Designing a minibinder against a Corynebacterium DUF5318 family protein

The target was a DUF5318 family protein from an unclassified Corynebacterium, possibly a single domain of it.

Target sequence: MSRSRVTVPLLPELLSDRARRALEIHHVGHDVGRARVLRQLRMGELRRRDICDAKPHLLHSADVLGDAVAGACPVCGRHRLRMIRWIHGVVLGEKSGTARNVREIRSVVDTFLDDADASADSQEMSIHTVEVCLGCKWNYLLAEDILRVQQ

The starting design was an 88-residue minibinder that could not be placed reliably on the target.

Starting sequence: MFEEFFTRDRSHLSPEAEIKKAISKMMRSFPRDDVDDEKDLERLKKFKKFLEDLLEQNDNSEELKKEVKKALKKVEKLIEKLEKQMKQ

Modelled complex:
């Protein structure tokens, strides 16, 4: 039995050529902060209960909607990490604040572009990439991508 | 830690409000027909189990039970639709 595992791809790799040409992407990676938190845990400056605090809705969302990620949880060592992407944006309406998979990200962004052509307001959306451990409740925001339509 | 980043309002939601929010987010996150059918079926079945487990917790208000049953019917229809498509 084979279980699907993914590397965490950079957002531009998920987008259509149209989206990459039409959008400005501002990427905020949180690797340095993640490394610092994990070091503080190893040094006894933080406790597991301070960082392994994923709430039930995040855990269930990650279990149901997330993708298995290659590698062990940096806290508990179990192979129960999931990656989940959340989208936000006023133009997204009811889809704002929901979790989307790789294929949906492409479709949502293309729809965002179509809707942006019809609006006079500033057109922005964001995508948050989160890792969650189903075993110990470790969770961390790996990256934030802010997408704007180029003028 | 993650929750702090996504929460702008510092108001405290009740446990039932958190559950309703989770159900709503998961329902709105479920799929369009341009995704991997086998993986989406697996996800829908996990969501179904989550909803069934909630119904077994009879401490919940009648309002929450109504929301869970409504979501469960929708999830079952999605599973049936997807299974039918996968046989074609």
């Amino acid at each position: 039995m084979s279980r699907s595992r993914v590397t965490v791809p950079l957002l531009p790799e998920l987008l259509s050529d149209r989206a990459r040409r039409a959008l400005e992407i501002h990427h905020v990676g949180h690797d340095v902060g993640r490394a610092r938190v994990l070091r503080q845990l190893r040094m006894g400056e933080l406790r597991r209960r301070d960082i392994c605090d994923a709430k039930p809705h995040l855990l269930h969302s990650a279990d149901v909607l997330g993708d298995a990620v290659a590698g062990a949880c940096p806290v508990c060592g179990r192979h129960r990490l999931r990656m989940i992407r959340w989208i936000h944006g006023v133009v997204l309406g009811e889809k704002s604040g929901t979790a989307r998979n790789v294929r949906e990200i492409r479709s949502v962004v293309d729809t965002f572009l179509d809707d942006a052509d019809a609006s006079a307001d500033s057109q922005e959306m964001s995508i948050h990439t989160v890792e969650v451990c189903l075993g110990c409740k470790w969770n961390y925001l790996l990256a934030e991508d802010i997408l704007r339509v180029q003028q | 830690m993650f929750e702090e980043f996504f929460t702008r309002d510092r108001s405290h939601l009740s446990p039932e409000a958190e559950i309703k929010k989770a159900i709503s987010k998961m329902m709105r996150s479920f799929p369009r027909d341009d995704v991997d059918d086998e993986k989406d079926l697996e996800r829908l079945k996990k969501f179904k189990k989550f909803l069934e487990d909630l119904l077994e917790q009879n401490d919940n208000s009648e309002e929450l039970k109504k929301e869970v049953k409504k979501a469960l019917k929708k999830v079952e229809k999605l599973i049936e639709k997807l299974e039918k498509q996968m046989k074609q």

Every structure and binding effect described here was computed, and none was measured. Each variant was made from the working design, the best so far, and compared with it.

(1) With E3P in the binder's opening loop and F50L in helix 2, the predicted advantage went to the working design. Neither version had a dependable pose, so contacts could not explain the difference.

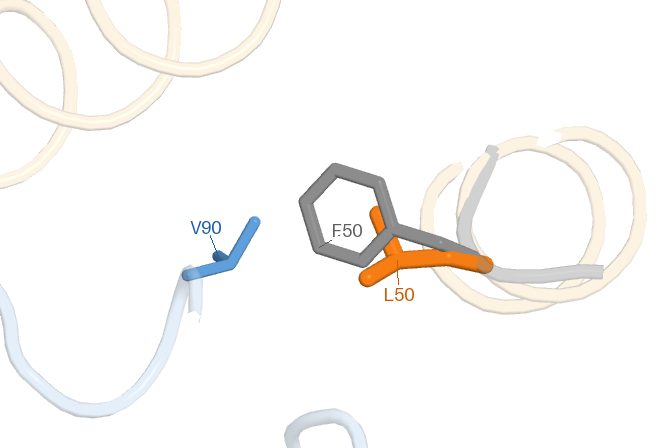
F50L near target Val90, with the old binder laid onto the new pose; close-ups show old side chains in gray, new ones in orange and target residues in blue. The close-ups each come from a single predicted structure, whose polar contacts are dashed; only those that persist from model to model count as bonds in the text.

(2) With D33Y, in the loop between helices 1 and 2, the binder's hold was predicted to loosen. An aromatic ring replaced a negative charge, but the binder's placement remained uncertain.

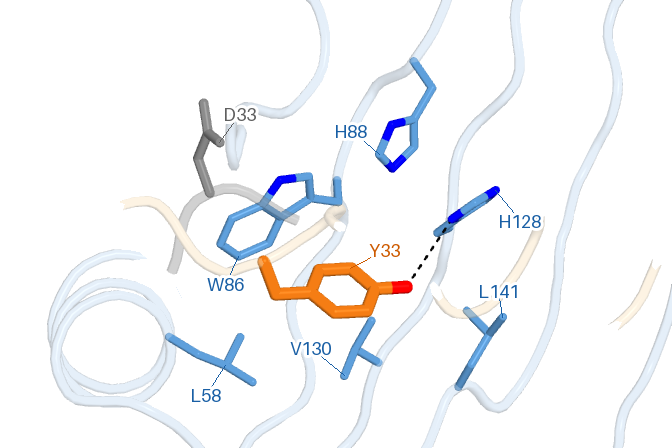
D33Y with target Leu58, Trp86, His88 and Leu141, the old binder overlaid on the new pose.

(3) For S29D in helix 1 and F50Y in helix 2, the predicted binding outlook was negative. The added charge and hydroxyl produced no settled pose, and neither could be singled out.

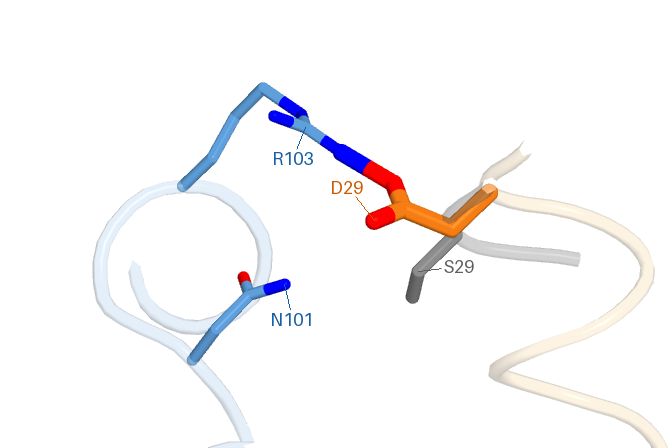
S29D with target Asn101 and Arg103, the old binder overlaid on the new pose.

(4) The complex bearing the loop mutations D34Q and D36E was modelled as looser. Again there was no trustworthy interface to interpret, and the starting design stayed in place.

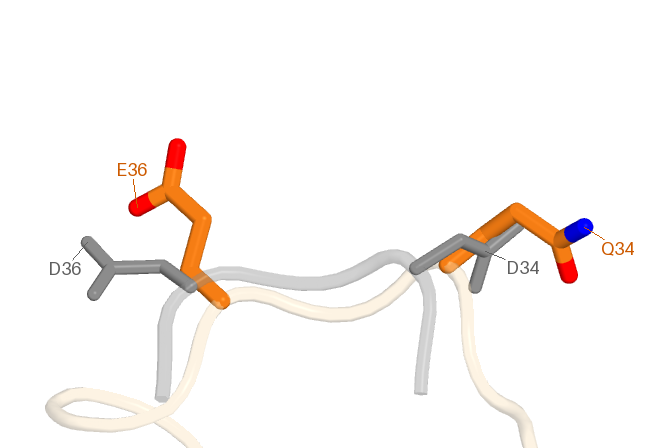
D34Q and D36E, the old binder overlaid on the new pose, with no target residue close enough to draw.

(5) Set against the working design, K39D in helix 2 had the predicted advantage and was kept. A credible pose emerged, although Asp39 only grazed target Asn101. That contact explained little, but the charge reversal may have suited a region containing target Arg100 and Arg103.

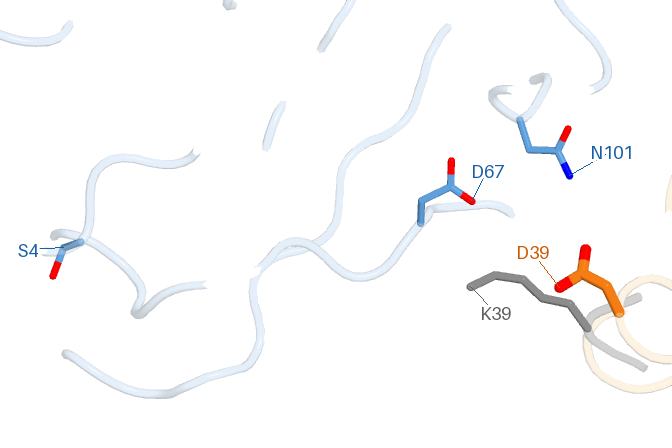
K39D with target Ser4, Asp67 and Asn101.

(6) Given E18N in helix 1, the hold was predicted to loosen sharply. Glu18 had packed against target Lys55, and with the shorter, neutral asparagine the pose became unreliable. Glutamate's reach or charge probably mattered beside that lysine.

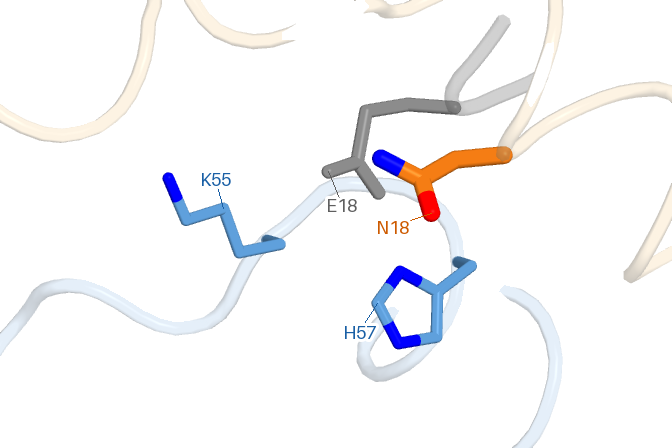
E18N with target Lys55 and His57, the variant overlaid on the earlier pose.

(7) For K25D in helix 1 and E42R in helix 2, the predicted outlook was strongly positive, and both were kept. Lys25 had hydrogen-bonded to the backbone of target Gly97. In a shifted pose, Asp25 packed against target Thr98 and Ala99 and bonded to the Ala99 backbone. Glu42 had lacked a steady partner, whereas Arg42 formed a salt bridge with target Asp63, despite lying near the like-charged target Arg82. These contacts plausibly outweighed those lost by binder Asp34 and Val35, though neither mutation was tested alone.

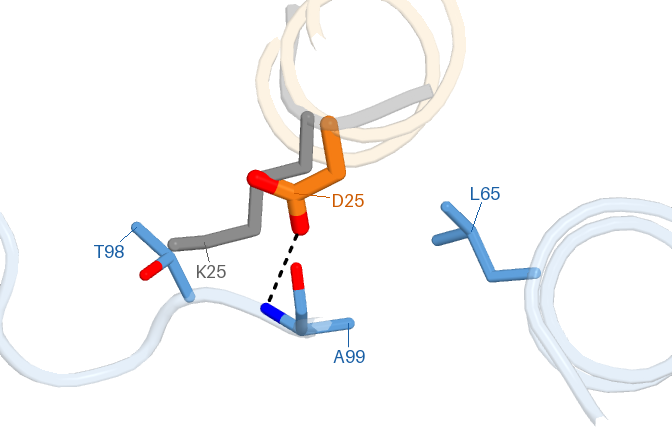
K25D with target Leu65, Thr98 and Ala99, the old binder overlaid on the new pose.

(8) The complex bearing F5V in the opening loop and R28A in helix 1 was modelled as much looser. Arg28 had bonded to the target's Ala99 backbone, packed against its Arg100 despite their like charges, and formed a salt bridge with its Glu104. Ala28 made only a backbone hydrogen bond to target Arg100, and the pose moved. Position 5 touched the target lightly either way, so losing the arginine was the likelier, though unproven, cause.

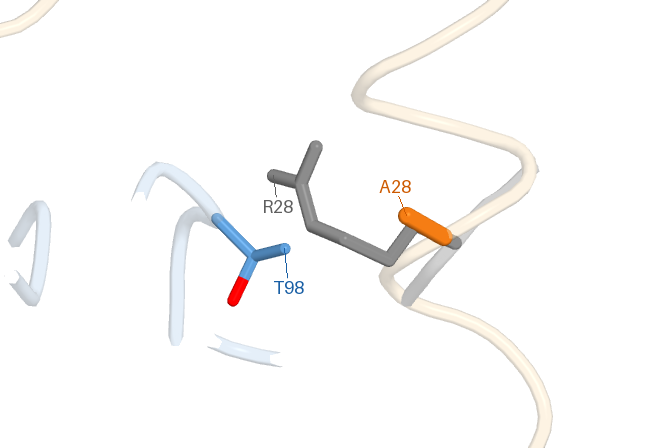
R28A with target Thr98, the old binder overlaid on the new pose.

(9) When D33Y was tried on this working design, the predicted advantage lay heavily against it. Asp33 had formed a salt bridge with target Arg103, while Tyr33 found no steady contact. Binder Asp40 took up that arginine in a shifted pose, apparently without making up the loss.

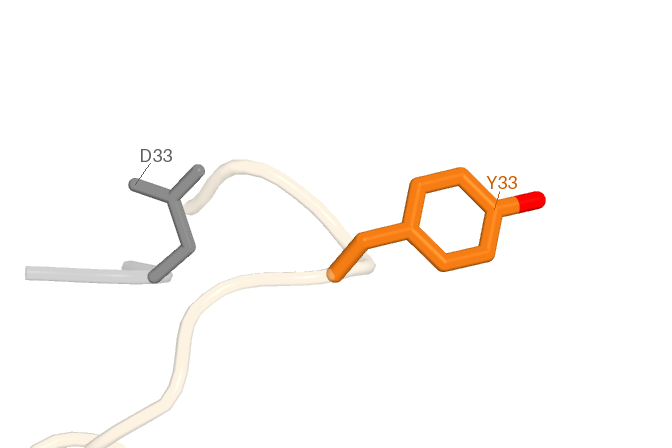
D33Y, the old binder overlaid on the new pose, with no target residue close enough to draw.

(10) With F6L in the opening loop and F47L in helix 2, the hold was predicted to weaken greatly. The pose shifted, and position 6 moved from target Val130 and Leu141 to target Leu58 and Trp86. Position 47 stayed against target Val64. Smaller side chains may have filled these hydrophobic surfaces less well.

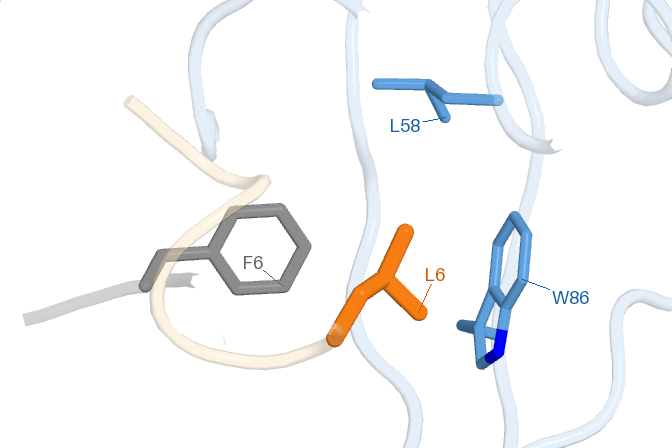
F6L with target Leu58 and Trp86, the old binder overlaid on the new pose.

(11) For E18G in helix 1 and K46F in helix 2, the predicted outlook was strongly negative. Glu18 had packed against and hydrogen-bonded to target His57, and Lys46 had rested on target Asp63. The variant had no reliable pose. Glycine offers no side chain and destabilizes helices, while phenylalanine is a poor partner for aspartate, so either could have contributed.

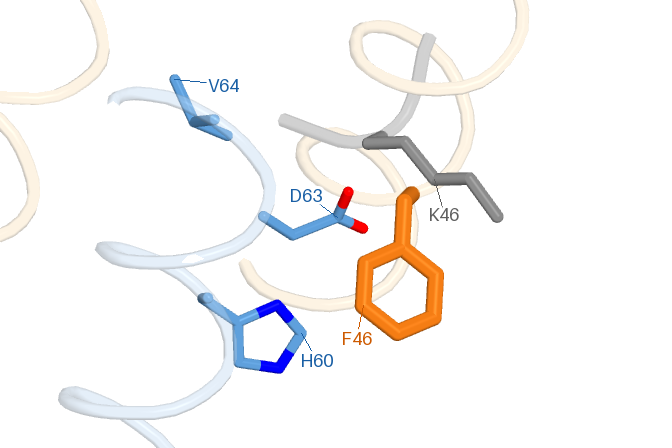
K46F with target His60, Asp63 and Val64.

(12) The complex bearing K21L and R32I, both in helix 1, was modelled as tighter, and both were kept. Lys21 had contacted target Gly97 and Thr98, whereas Leu21 packed against target His57 in a shifted pose. Arg32 had lain on target Asn101, close to target Arg103, while Ile32 had no steady contact. Binder Ser29 also gained a hydrogen bond to target Glu104. New packing and relief of charge repulsion were both plausible explanations.

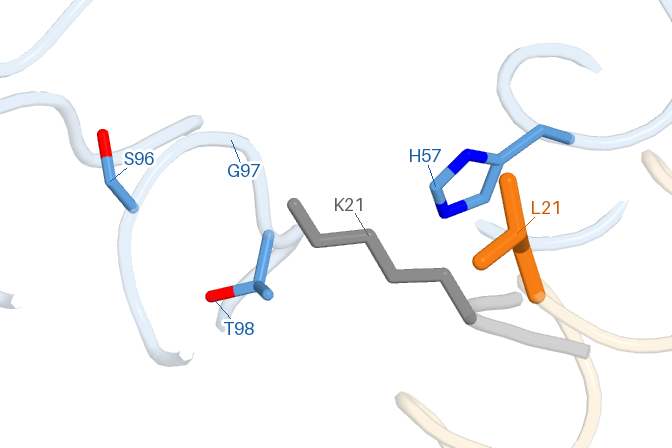
K21L with target His57, Ser96, Gly97 and Thr98.

(13) With F5H in the opening loop and I19M in helix 1, the predicted advantage went firmly to the working design. His5 packed against target Leu141 where Phe5 had lacked steady contact, and position 19 still only brushed target Pro56. However, the pose moved and binder Glu18 lost its contacts with target Pro56 and His57, probably the greater cost.

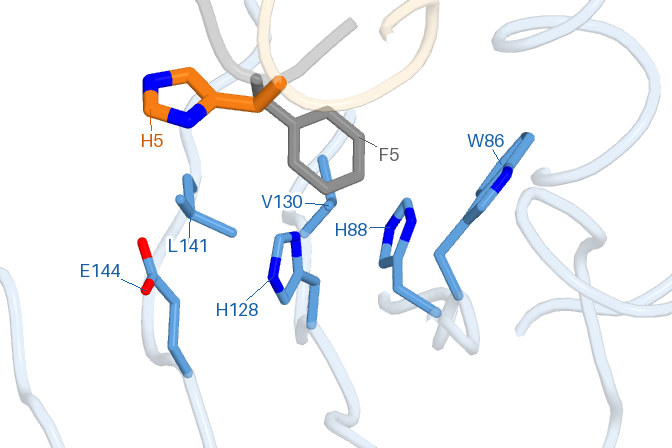
F5H with target Trp86, His88, His128, Val130, Leu141 and Glu144.

(14) With E18N in the updated design, the hold was predicted to slacken greatly. Glu18 had lain along target Lys55, Pro56 and His57 and bonded to the His57 backbone. The pose again became unreliable, supporting a need for glutamate's length or charge.

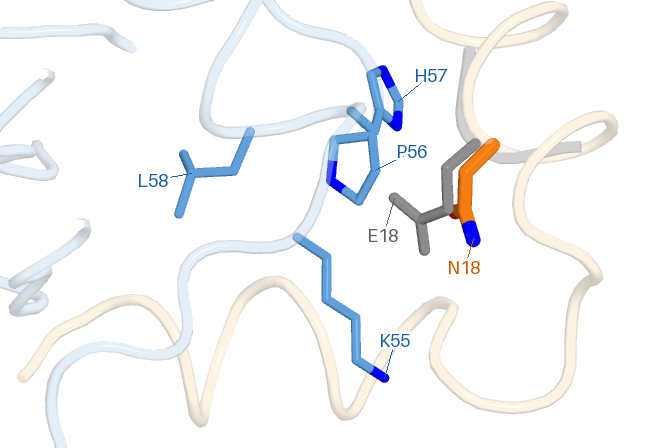
E18N with target Lys55, Pro56, His57 and Leu58, the variant overlaid on the earlier pose.

(15) For F50Y alone, the predicted outlook was strongly negative. Both rings packed against target His60, but the pose shifted. Binder Arg10 lost its hydrogen bond to target His57, and binder Glu18 left target Lys55 and Pro56. The hydroxyl may have been hard to accommodate, with consequences far along the interface.

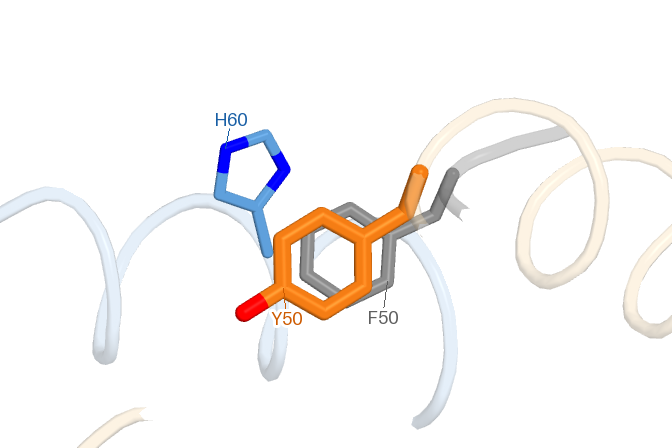
F50Y with target His60.

(16) The complex bearing the loop mutations F2Y and D33Y was modelled as tighter, and both were kept. Phe2 had packed against target Val130 and Leu141. Tyr2 also reached target Leu58, Trp86 and His128, and hydrogen-bonded to target His88, His128 and Asn139. Binder Met1 gained contacts too. This patch seemed to suit a ring with a polar tip, although F2Y was never isolated. Tyr33 merely grazed target Leu65, but Asp33 had already lost its salt bridge, which may have made it easier to replace.

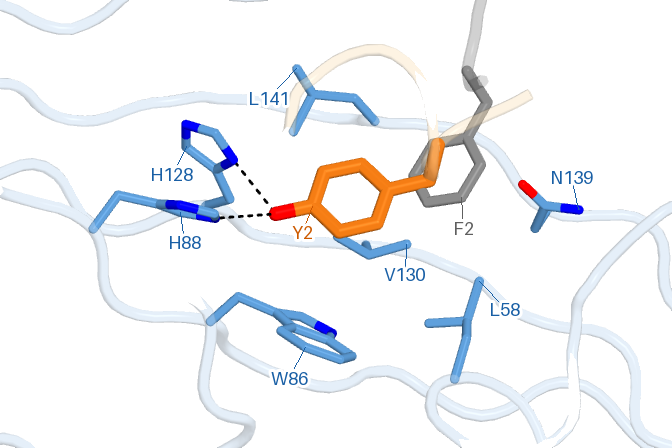
F2Y with target Leu58, Trp86, His88, His128, Val130, Asn139 and Leu141.

(17) With E3N in the opening loop and D25N in helix 1, the predicted advantage lay overwhelmingly with the working design. Position 3 lost only a faint contact with target Lys55. Asp25 had hydrogen-bonded to target His57 and the Ala99 backbone, whereas Asn25 merely brushed the target. Binder Arg10 and Glu18 also lost contacts with target His57. The carboxylate probably helped organize this region, though E3N could have contributed.

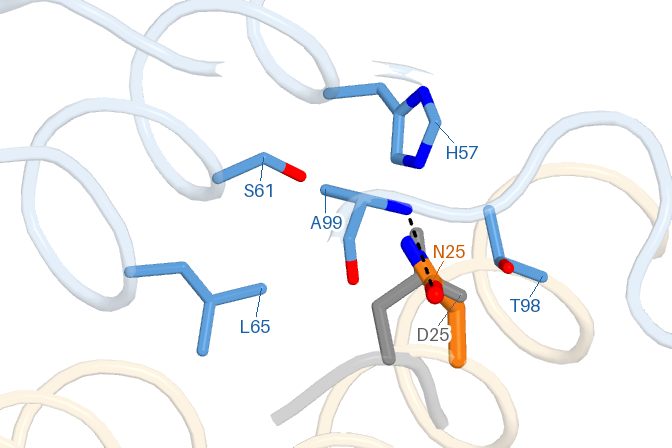
D25N with target His57, Ser61, Leu65, Thr98 and Ala99.

The best design was variant 16, carrying F2Y, K21L, K25D, R32I, D33Y, K39D and E42R. It had a confidently modelled interface and was predicted to bind far better than the start.

Final sequence: MYEEFFTRDRSHLSPEAEIKLAISDMMRSFPIYDVDDEDDLRRLKKFKKFLEDLLEQNDNSEELKKEVKKALKKVEKLIEKLEKQMKQ

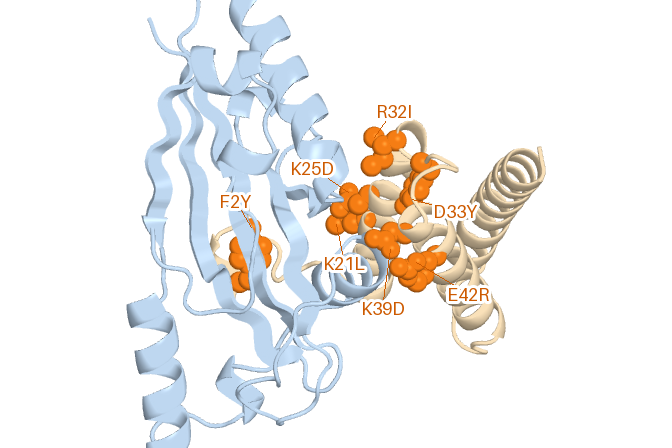
The final complex, with the target in pale blue, the binder in pale orange and side chains that differ from the start as orange spheres.

For this target, the predictions favored surrounding its His57 with binder Arg10, Glu18, Leu21, Ala22 and Asp25, with acidic side chains at 18 and 25. They also favored hydrophobic residues in the opening loop: binder Met1 against target Ile51 and Tyr140, and binder Tyr2 and Phe6 around target Trp86 and His88. Binder Met26 and Phe50 supplied nonpolar packing on target His60, and binder Arg28 lay against target Arg100.

Complementary charges completed the modelled interface. Binder Asp37 and Asp40 paired with target Arg103, beside which uncharged binder Ile32 packed, while binder Arg43 and Lys46 paired with target Asp67 and Asp63, respectively. Binder Asp39 and Arg42 made no steady final contacts, despite arriving in favorable variants.

The predictions argued against shortening and neutralizing binder Glu18, adding a hydroxyl to Phe50, or removing an aspartate engaged in a salt bridge. Less directly, from paired mutations, they discouraged neutralizing Asp25 or shrinking Phe6, Arg28 or Phe47.